Side-chain substitutions in a minibinder against UPF0102 protein CMC80_04745

The target was UPF0102 protein CMC80_04745 from a Flavobacteriaceae bacterium.

Target sequence: MNTTIRGRIGEGVAAESFQKQGFIILKRNYRFGRAEVDIIAQKGNILAIVEVKRRSNTYFGDPQSFVYKKQQRSLITAANHYVNSNHLDVNVRFDVVSIVGEQPKIDIQIIENAFYPFL

Starting binder sequence: QHLTFRMLFGGLPEEEFERMARRMVRALEEEGDDDEDDEAWRSFKRNIKADFRRYMRELRRRQQ

Here is the predicted structure of the unmutated complex.
């Protein structure tokens, strides 16, 4: 269950990438019950609910293969709780950051709108 | 206090928003309820369906 040093480094790189795009990092490792979100970030009216995935190589398959149905439910549940608890009026976007490789050759891929609920 | 269709699809043109919202509701109805769904998930599904019905009633009223 504990985050490894390698996992924290990957999440940190992802957070920095969002910050460079103008997002403010609101939460990391947000939890509600069994639901968990790696990064919650906001830029203007966009609330990004971000899952960070570490992969052994670059993946070019169907975007749906990045977030399985069960994990989608988890992200939606956590997002719902966060939005309600903070009384936010935002457009919610579900993103995936795929991290491949190790220092010094770390490649990241940001997949915006990795899924829409039930679509 | 809940996620709404506007929060999930509000960045889309109105025609796309309605299409996606209808697809989501249809998918939820076809999925049905699973005994292993937790209450948080069941509550979300109920609320999103009610949100869609409320939205459609309001839309029709304004078009009269």
């Amino acid at each position: 269950m504990n985050t490894t040093i390698r996992g924290r480094i990957g999440e940190g790189v992802a957070a920095e990438s969002f910050q460079k795009q103008g997002f403010i990092i609101l939460k990391r490792n947000y939890r509600f019950g069994r639901a968990e979100v790696d990064i919650i970030a906001q830029k203007g009216n966009i609330l990004a609910i971000v899952e960070v995935k570490r992969r052994s190589n670059t993946y070019f398959g169907d975007p749906q293969s990045f977030v399985y149905k069960k994990q989608q439910r988890s992200l939606i549940t956590a997002a719902n709780h966060y939005v309600n608890s903070n009384h936010l009026d935002v457009n919610v976007r579900f993103d995936v950051v795929s991290i491949v490789g190790e220092q010094p050759k770390i490649d990241i891929q940001i997949i915006e709108n990795a899924f829409y609920p039930f679509l | 206090q809940h996620l709404t269709f506007r929060m999930l699809f509000g960045g889309l043109p109105e025609e796309e928003f309605e299409r996606m919202a209808r697809r989501m509701v249809r998918a939820l109805e076809e999925e049905g309820d699973d005994d292993e769904d937790d209450e948080a998930w069941r509550s979300f599904k109920r609320n999103i369906k009610a949100d869609f019905r409320r939205y459609m009633r309001e839309l029709r009223r304004r078009q009269q």

All structures and binding outcomes here are predictions drawn from computer models, and none was measured.

The binder substitution H2F left the design no more or less sticky toward the target in the model. Histidine and phenylalanine both only grazed target N80 and N84 from the binder's N-terminal loop, so the more hydrophobic ring apparently found little to bury. The starting sequence remained the working design.

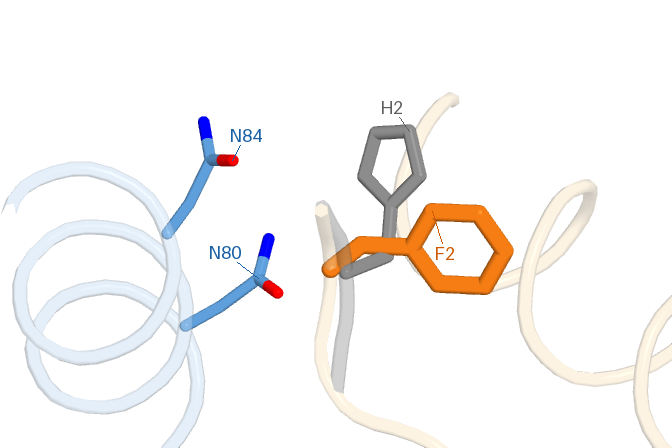
H2F beside target N80 and N84, with the old side chain in gray, the new one in orange and target residues in blue. Dashes in these pictures mark polar contacts in a single prediction; only those that persist from model to model count as bonds in the text.

L28D+E31Q made for a worse predicted binder and was set aside. In the binder's first helix, L28 had rested against target F118, and E31 had formed a salt bridge with target R73. Neither replacement held a steady contact, although binder D38 picked up a bridge to R73. A charged aspartate is a poor partner for an aromatic ring, which may explain the loss, but the two substitutions were not separated.

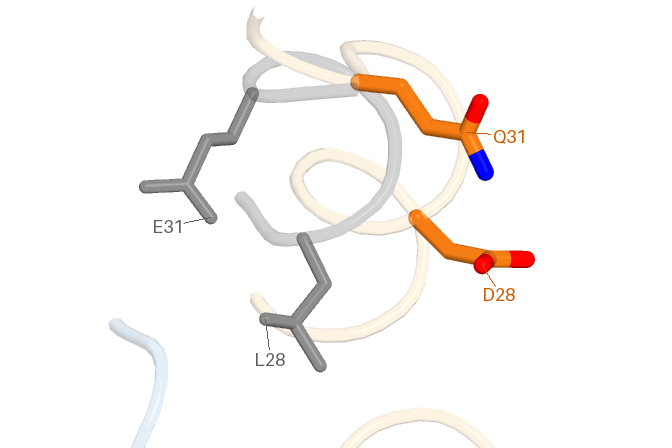
L28D+E31Q with the old binder laid onto the new pose and no target residue close enough to be drawn.

With F44W, the modelled bond with the target was stronger than in the working design. In the binder's second helix, phenylalanine had touched target I76 and F118, whereas tryptophan lay against I76 and N80. The broader, partly polar indole may suit this mix of hydrophobic and amide side chains, even though binder L3 and M24 gave up some packing. F44W was carried forward.

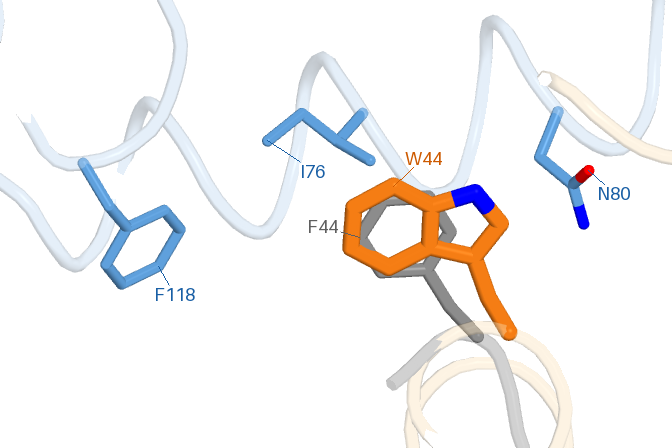
F44W with target I76, N80 and F118.

According to the prediction, F5P+G10P bound better than the working design. Binder position 5 had no steady contact before or after, but P10 settled against target N91, which glycine had only brushed. Binder A27 and E31 also gained packing on target F118. Proline restricts the backbone and may have steadied the binding loop, though neither substitution could be credited alone. Both were kept.

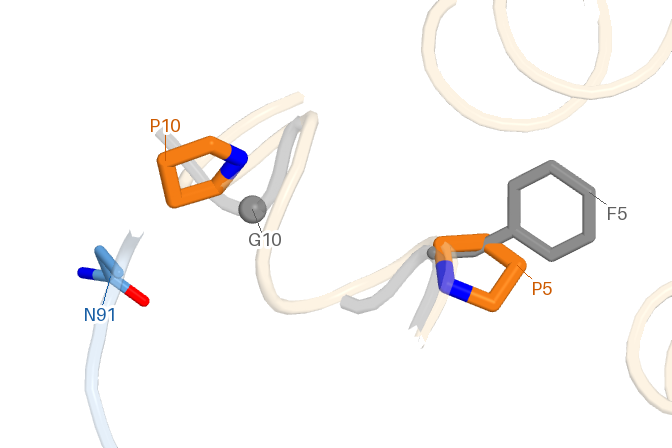
F5P+G10P with target N91.

L28F was predicted to make the binder less sticky and was dropped. Leucine had packed against target F118, while phenylalanine lost that contact and only skimmed target P117. Being hydrophobic was evidently not enough, and the rigid ring probably fitted poorly where the smaller aliphatic side chain had sat.

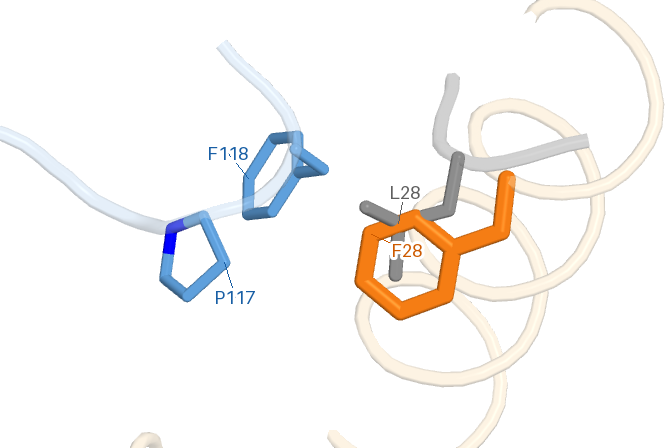
L28F with target P117 and F118.

W44L gave a worse binder in the model, so tryptophan stayed. Leucine reached the same target residues, I76 and N80, while binder E31 lost its packing on target F118. The unchanged partners at position 44 did not explain the decline, although a smaller side chain would plausibly cover less of them.

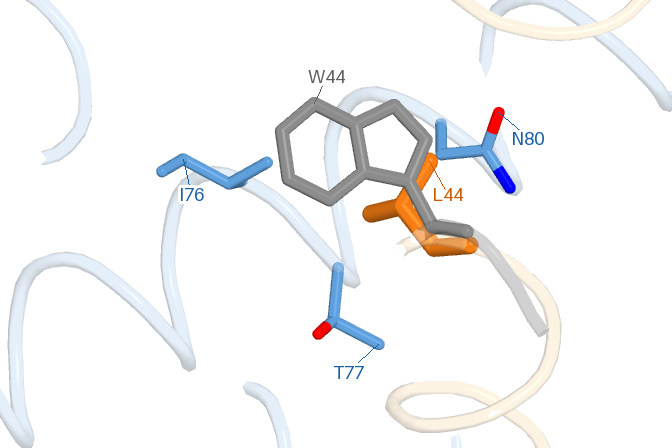
W44L with target I76, T77 and N80.

In the L8F+F9M variant, predicted binding was far weaker than in the working design, and the pair was discarded. Binder F8 kept leucine's contacts with target F94 and P117 and added V92. M9, however, scarcely reached target Y116 and L119, on which phenylalanine had packed, and binder M7 shifted from target V83 to V90. Crowding at position 8, loss of the ring at position 9, or both could have been responsible.

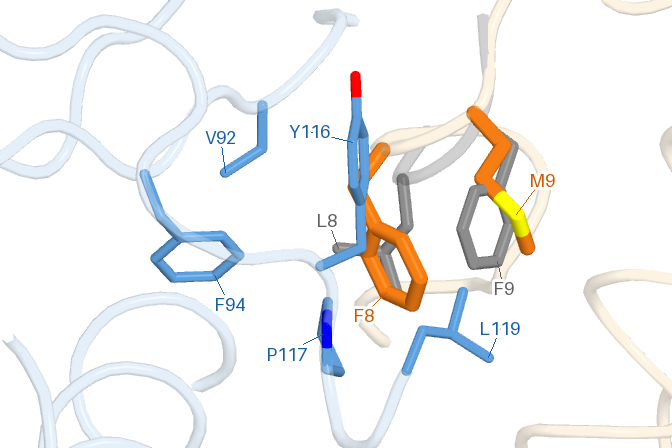
L8F+F9M with target V92, F94, Y116, P117 and L119.

M7F+L8R was also computed to bind far worse and was not kept. Binder M7 had packed on target V83 and made a backbone-to-backbone hydrogen bond with the target strand at V92, while L8 had lain against F94 and P117. The variant could not be placed reliably, so its contacts were unknown. Putting arginine's charge on that hydrophobic patch was one plausible cost, and the ring at position 7 another.

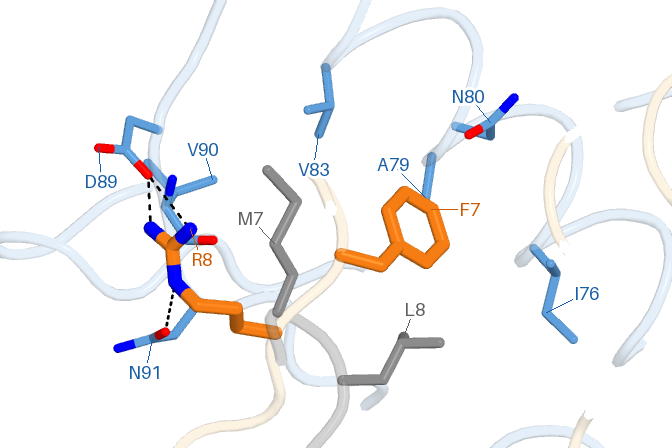
M7F+L8R with nearby target residues, including V83, V90 and N91.

L28V+E31Q left the binder about as sticky as before in the model, and the working design stood. Valine preserved leucine's packing on target F118. Glutamine also touched F118 but lost the salt bridge to target R73. That bridge therefore appeared dispensable here, which suggested that aspartate at position 28 had been the larger problem in L28D+E31Q, although the working design had changed in between.

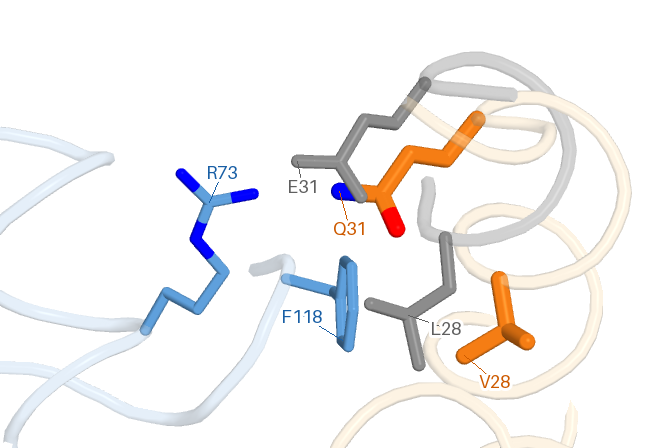
L28V+E31Q with target R73 and F118.

A27W made for an essentially unchanged predicted binder and was not adopted. Alanine in the first helix already touched target F118, and tryptophan kept that contact while reaching target K69. Binder E31 meanwhile lost its packing on F118 and W44 gained some, so the extra bulk may simply have redistributed contacts.

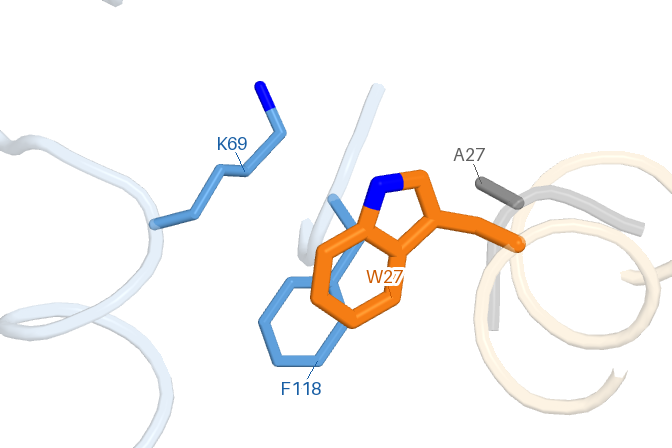
A27W with target K69 and F118.

With M7Y+E31V, the modelled bond was far weaker than in the working design, which was retained. The pair replaced the methionine beside target V83 and V92 and the glutamate that met target R73 and F118. No trustworthy pose emerged to show what the new residues did. Since position 31 had already done without its charge, suspicion fell on the aromatic ring at position 7, though valine could not be cleared.

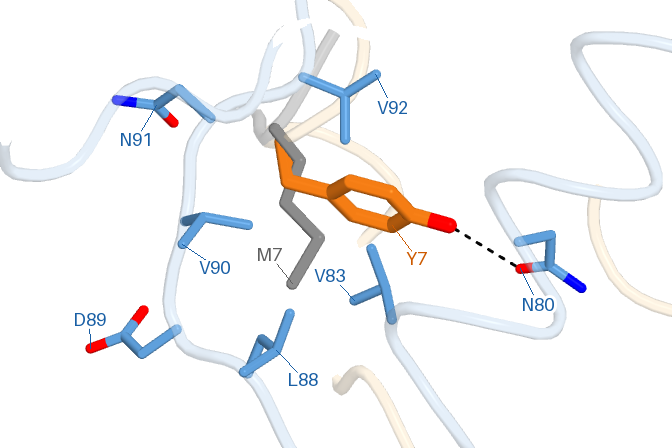
The M7Y site of M7Y+E31V, with nearby target residues including V83, V90 and V92.

The prediction had H2N+M7F binding far worse than the working design, and it was dropped. Binder N2 gained a hydrogen bond involving the backbone with target N84, where histidine had only grazed N80. F7 kept the backbone bond to target V92 but lost methionine's packing on V83. Together with the other aromatic replacements, this suggested that the site suited a slender, flexible side chain, although position 7 was never changed alone.

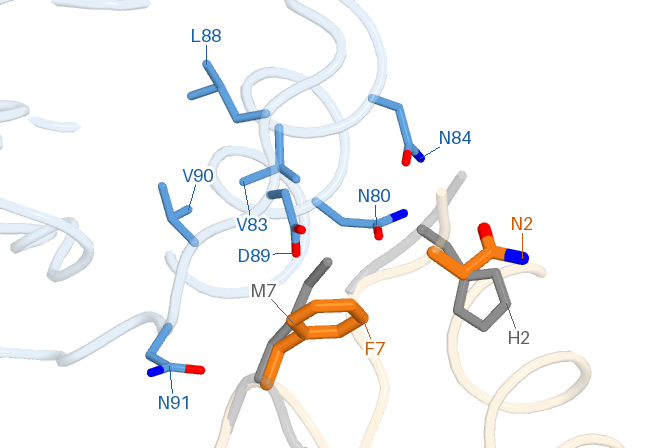
H2N+M7F with nearby target residues, including N80, V83 and N84.

W41Q rendered the binder far less sticky in the model, so W41 was retained. From the second helix, tryptophan had spanned target R73, I76 and F118. Glutamine gave up all of these and instead touched and hydrogen-bonded to target T77. This single substitution indicated that the new polar contact could not replace a broad ring lying against an arginine and hydrophobic side chains.

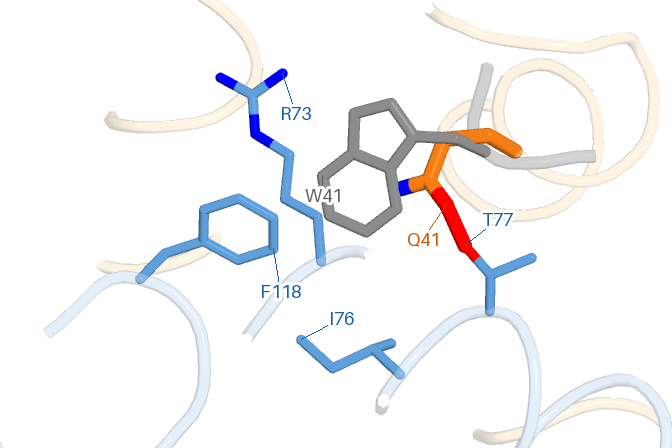
W41Q with target R73, I76, T77 and F118.

P10L made for a worse predicted binder and was not carried forward. Leucine packed against target N91 just as proline had, so the contacts offered no explanation. Proline's value may have lain in constraining the binder loop that carried M7, L8 and F9.

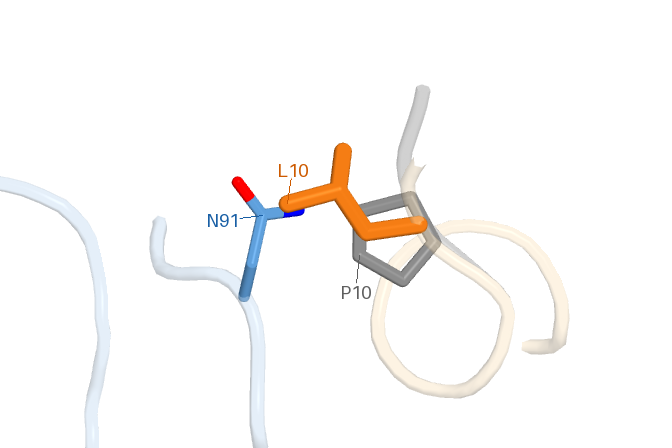
P10L with target N91.

In the M20D+W44F variant, the computed bond was about as strong as in the working design, which stayed in place. Binder D20 lost methionine's contact with target L119, and F44 kept target I76 but not N80. The tie was surprising given the earlier gain from F44W. New contacts from binder Q1 to target H87 and from binder F9 to target P117 may have compensated, but the benefit of tryptophan could also depend on the surrounding sequence.

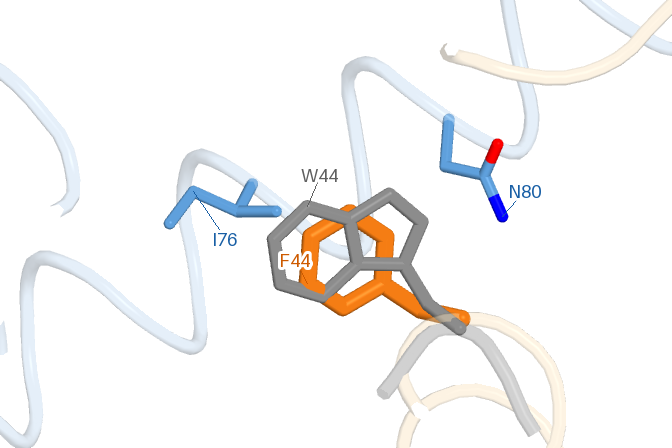
The W44F site of M20D+W44F, with target I76 and N80.

P10I+E36R was predicted to bind worse than the working design and was set aside. Isoleucine still packed on target N91. Binder E36, in the loop between the helices, had made a hydrogen bond involving the backbone with target R34, whereas arginine made no steady contact. Losing the proline could account for the decline, as with P10L, but a positive charge near a target arginine may have contributed.

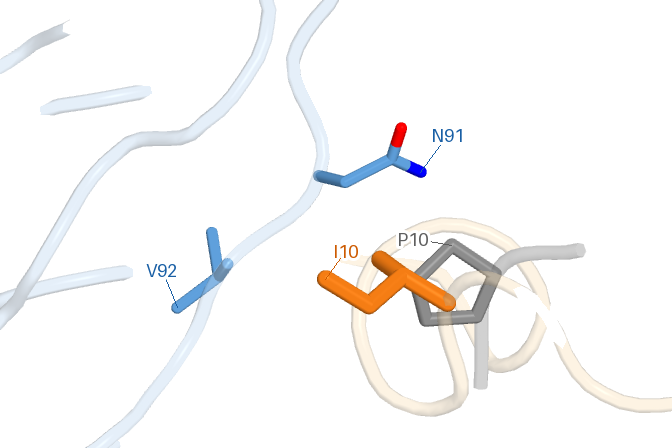
The P10I site of P10I+E36R, with target N91 and V92.

A40P+R53E made the binder stickier in the model, and the pair joined the working design. Alanine had hardly reached target F32 and T77, whereas proline packed against F32, a common pairing of proline with an aromatic ring. Binder position 53 had no steady contact in either form, and binder D38 took over a salt bridge to target R73 from D37. The new packing was a plausible cause, but an effect of the charge reversal could not be excluded.

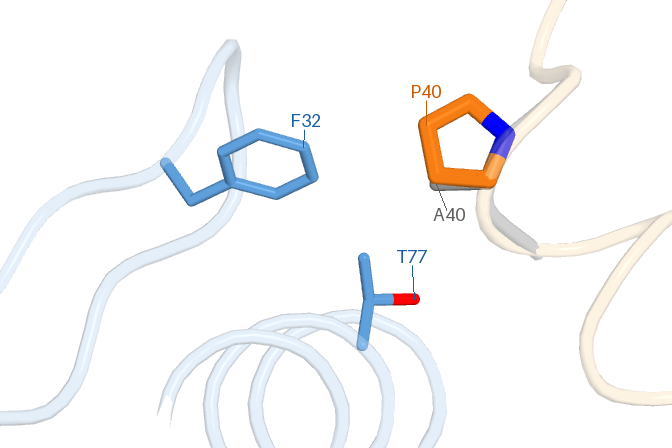
The A40P site of A40P+R53E, with target F32 and T77.

L3Y+E31D made for a far worse predicted binder and was discarded. Binder D31 kept both the bridge to target R73 and the packing on F118. Y3 retained leucine's packing on target N80 and V92 and added V83, but lost the backbone hydrogen bond with N80. Binder M7 also lost target V83, and L8 lost F94, suggesting that tyrosine displaced its neighbors, although it was not tested alone.

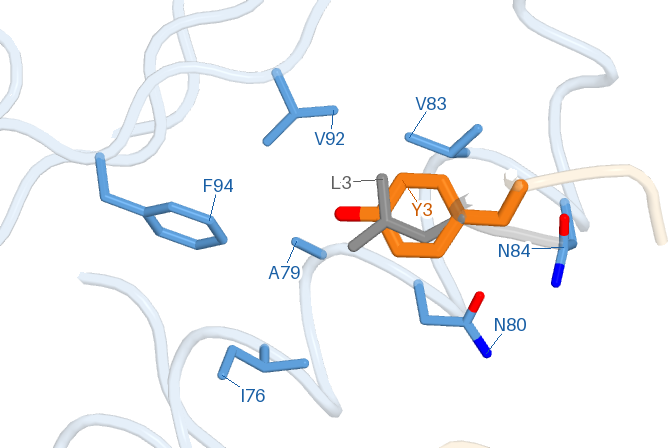
The L3Y site of L3Y+E31D, with nearby target residues including N80, V83, V92 and F94.

The best design overall carried F5P+G10P+A40P+F44W+R53E. It was predicted to bind far better than the starting design, with a confidently modelled interface.

Final binder sequence: QHLTPRMLFPGLPEEEFERMARRMVRALEEEGDDDEDDEPWRSWKRNIKADFERYMRELRRRQQ

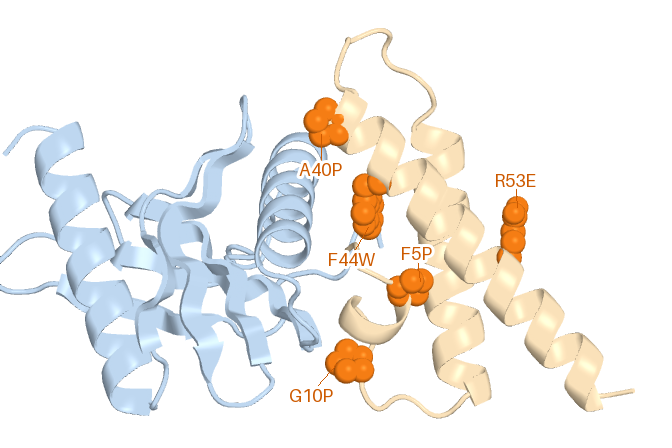
The final complex, with the target in pale blue, the binder in pale orange and side chains that differ from the start as orange spheres.

Against this target, the predictions favored a closely fitted, largely hydrophobic binder loop. Binder L3 met target N80 and V92, M7 packed on V83 and paired its backbone with V92, L8 covered F94 and P117, and F9 covered Y116 and L119. Every variant with an aromatic residue at position 3, 7 or 8 was predicted to bind far worse, though each also carried a second substitution. At position 10, proline was preferred over larger aliphatic residues.

In the helices, the models favored tryptophan at binder position 41 against target R73, I76 and F118, a large aromatic at 44 against I76, and leucine or valine at 28 against F118. Proline at 40, facing target F32, was part of a favored pair. Acidic binder residues at 31, 34 and 38 complemented target R73, although the bridge from position 31 appeared optional. The predictions argued against trading W41 for a small polar side chain, shrinking position 44 to leucine, or placing a ring or a negative charge at 28, and they gave no reward for extra bulk at 2 or 27.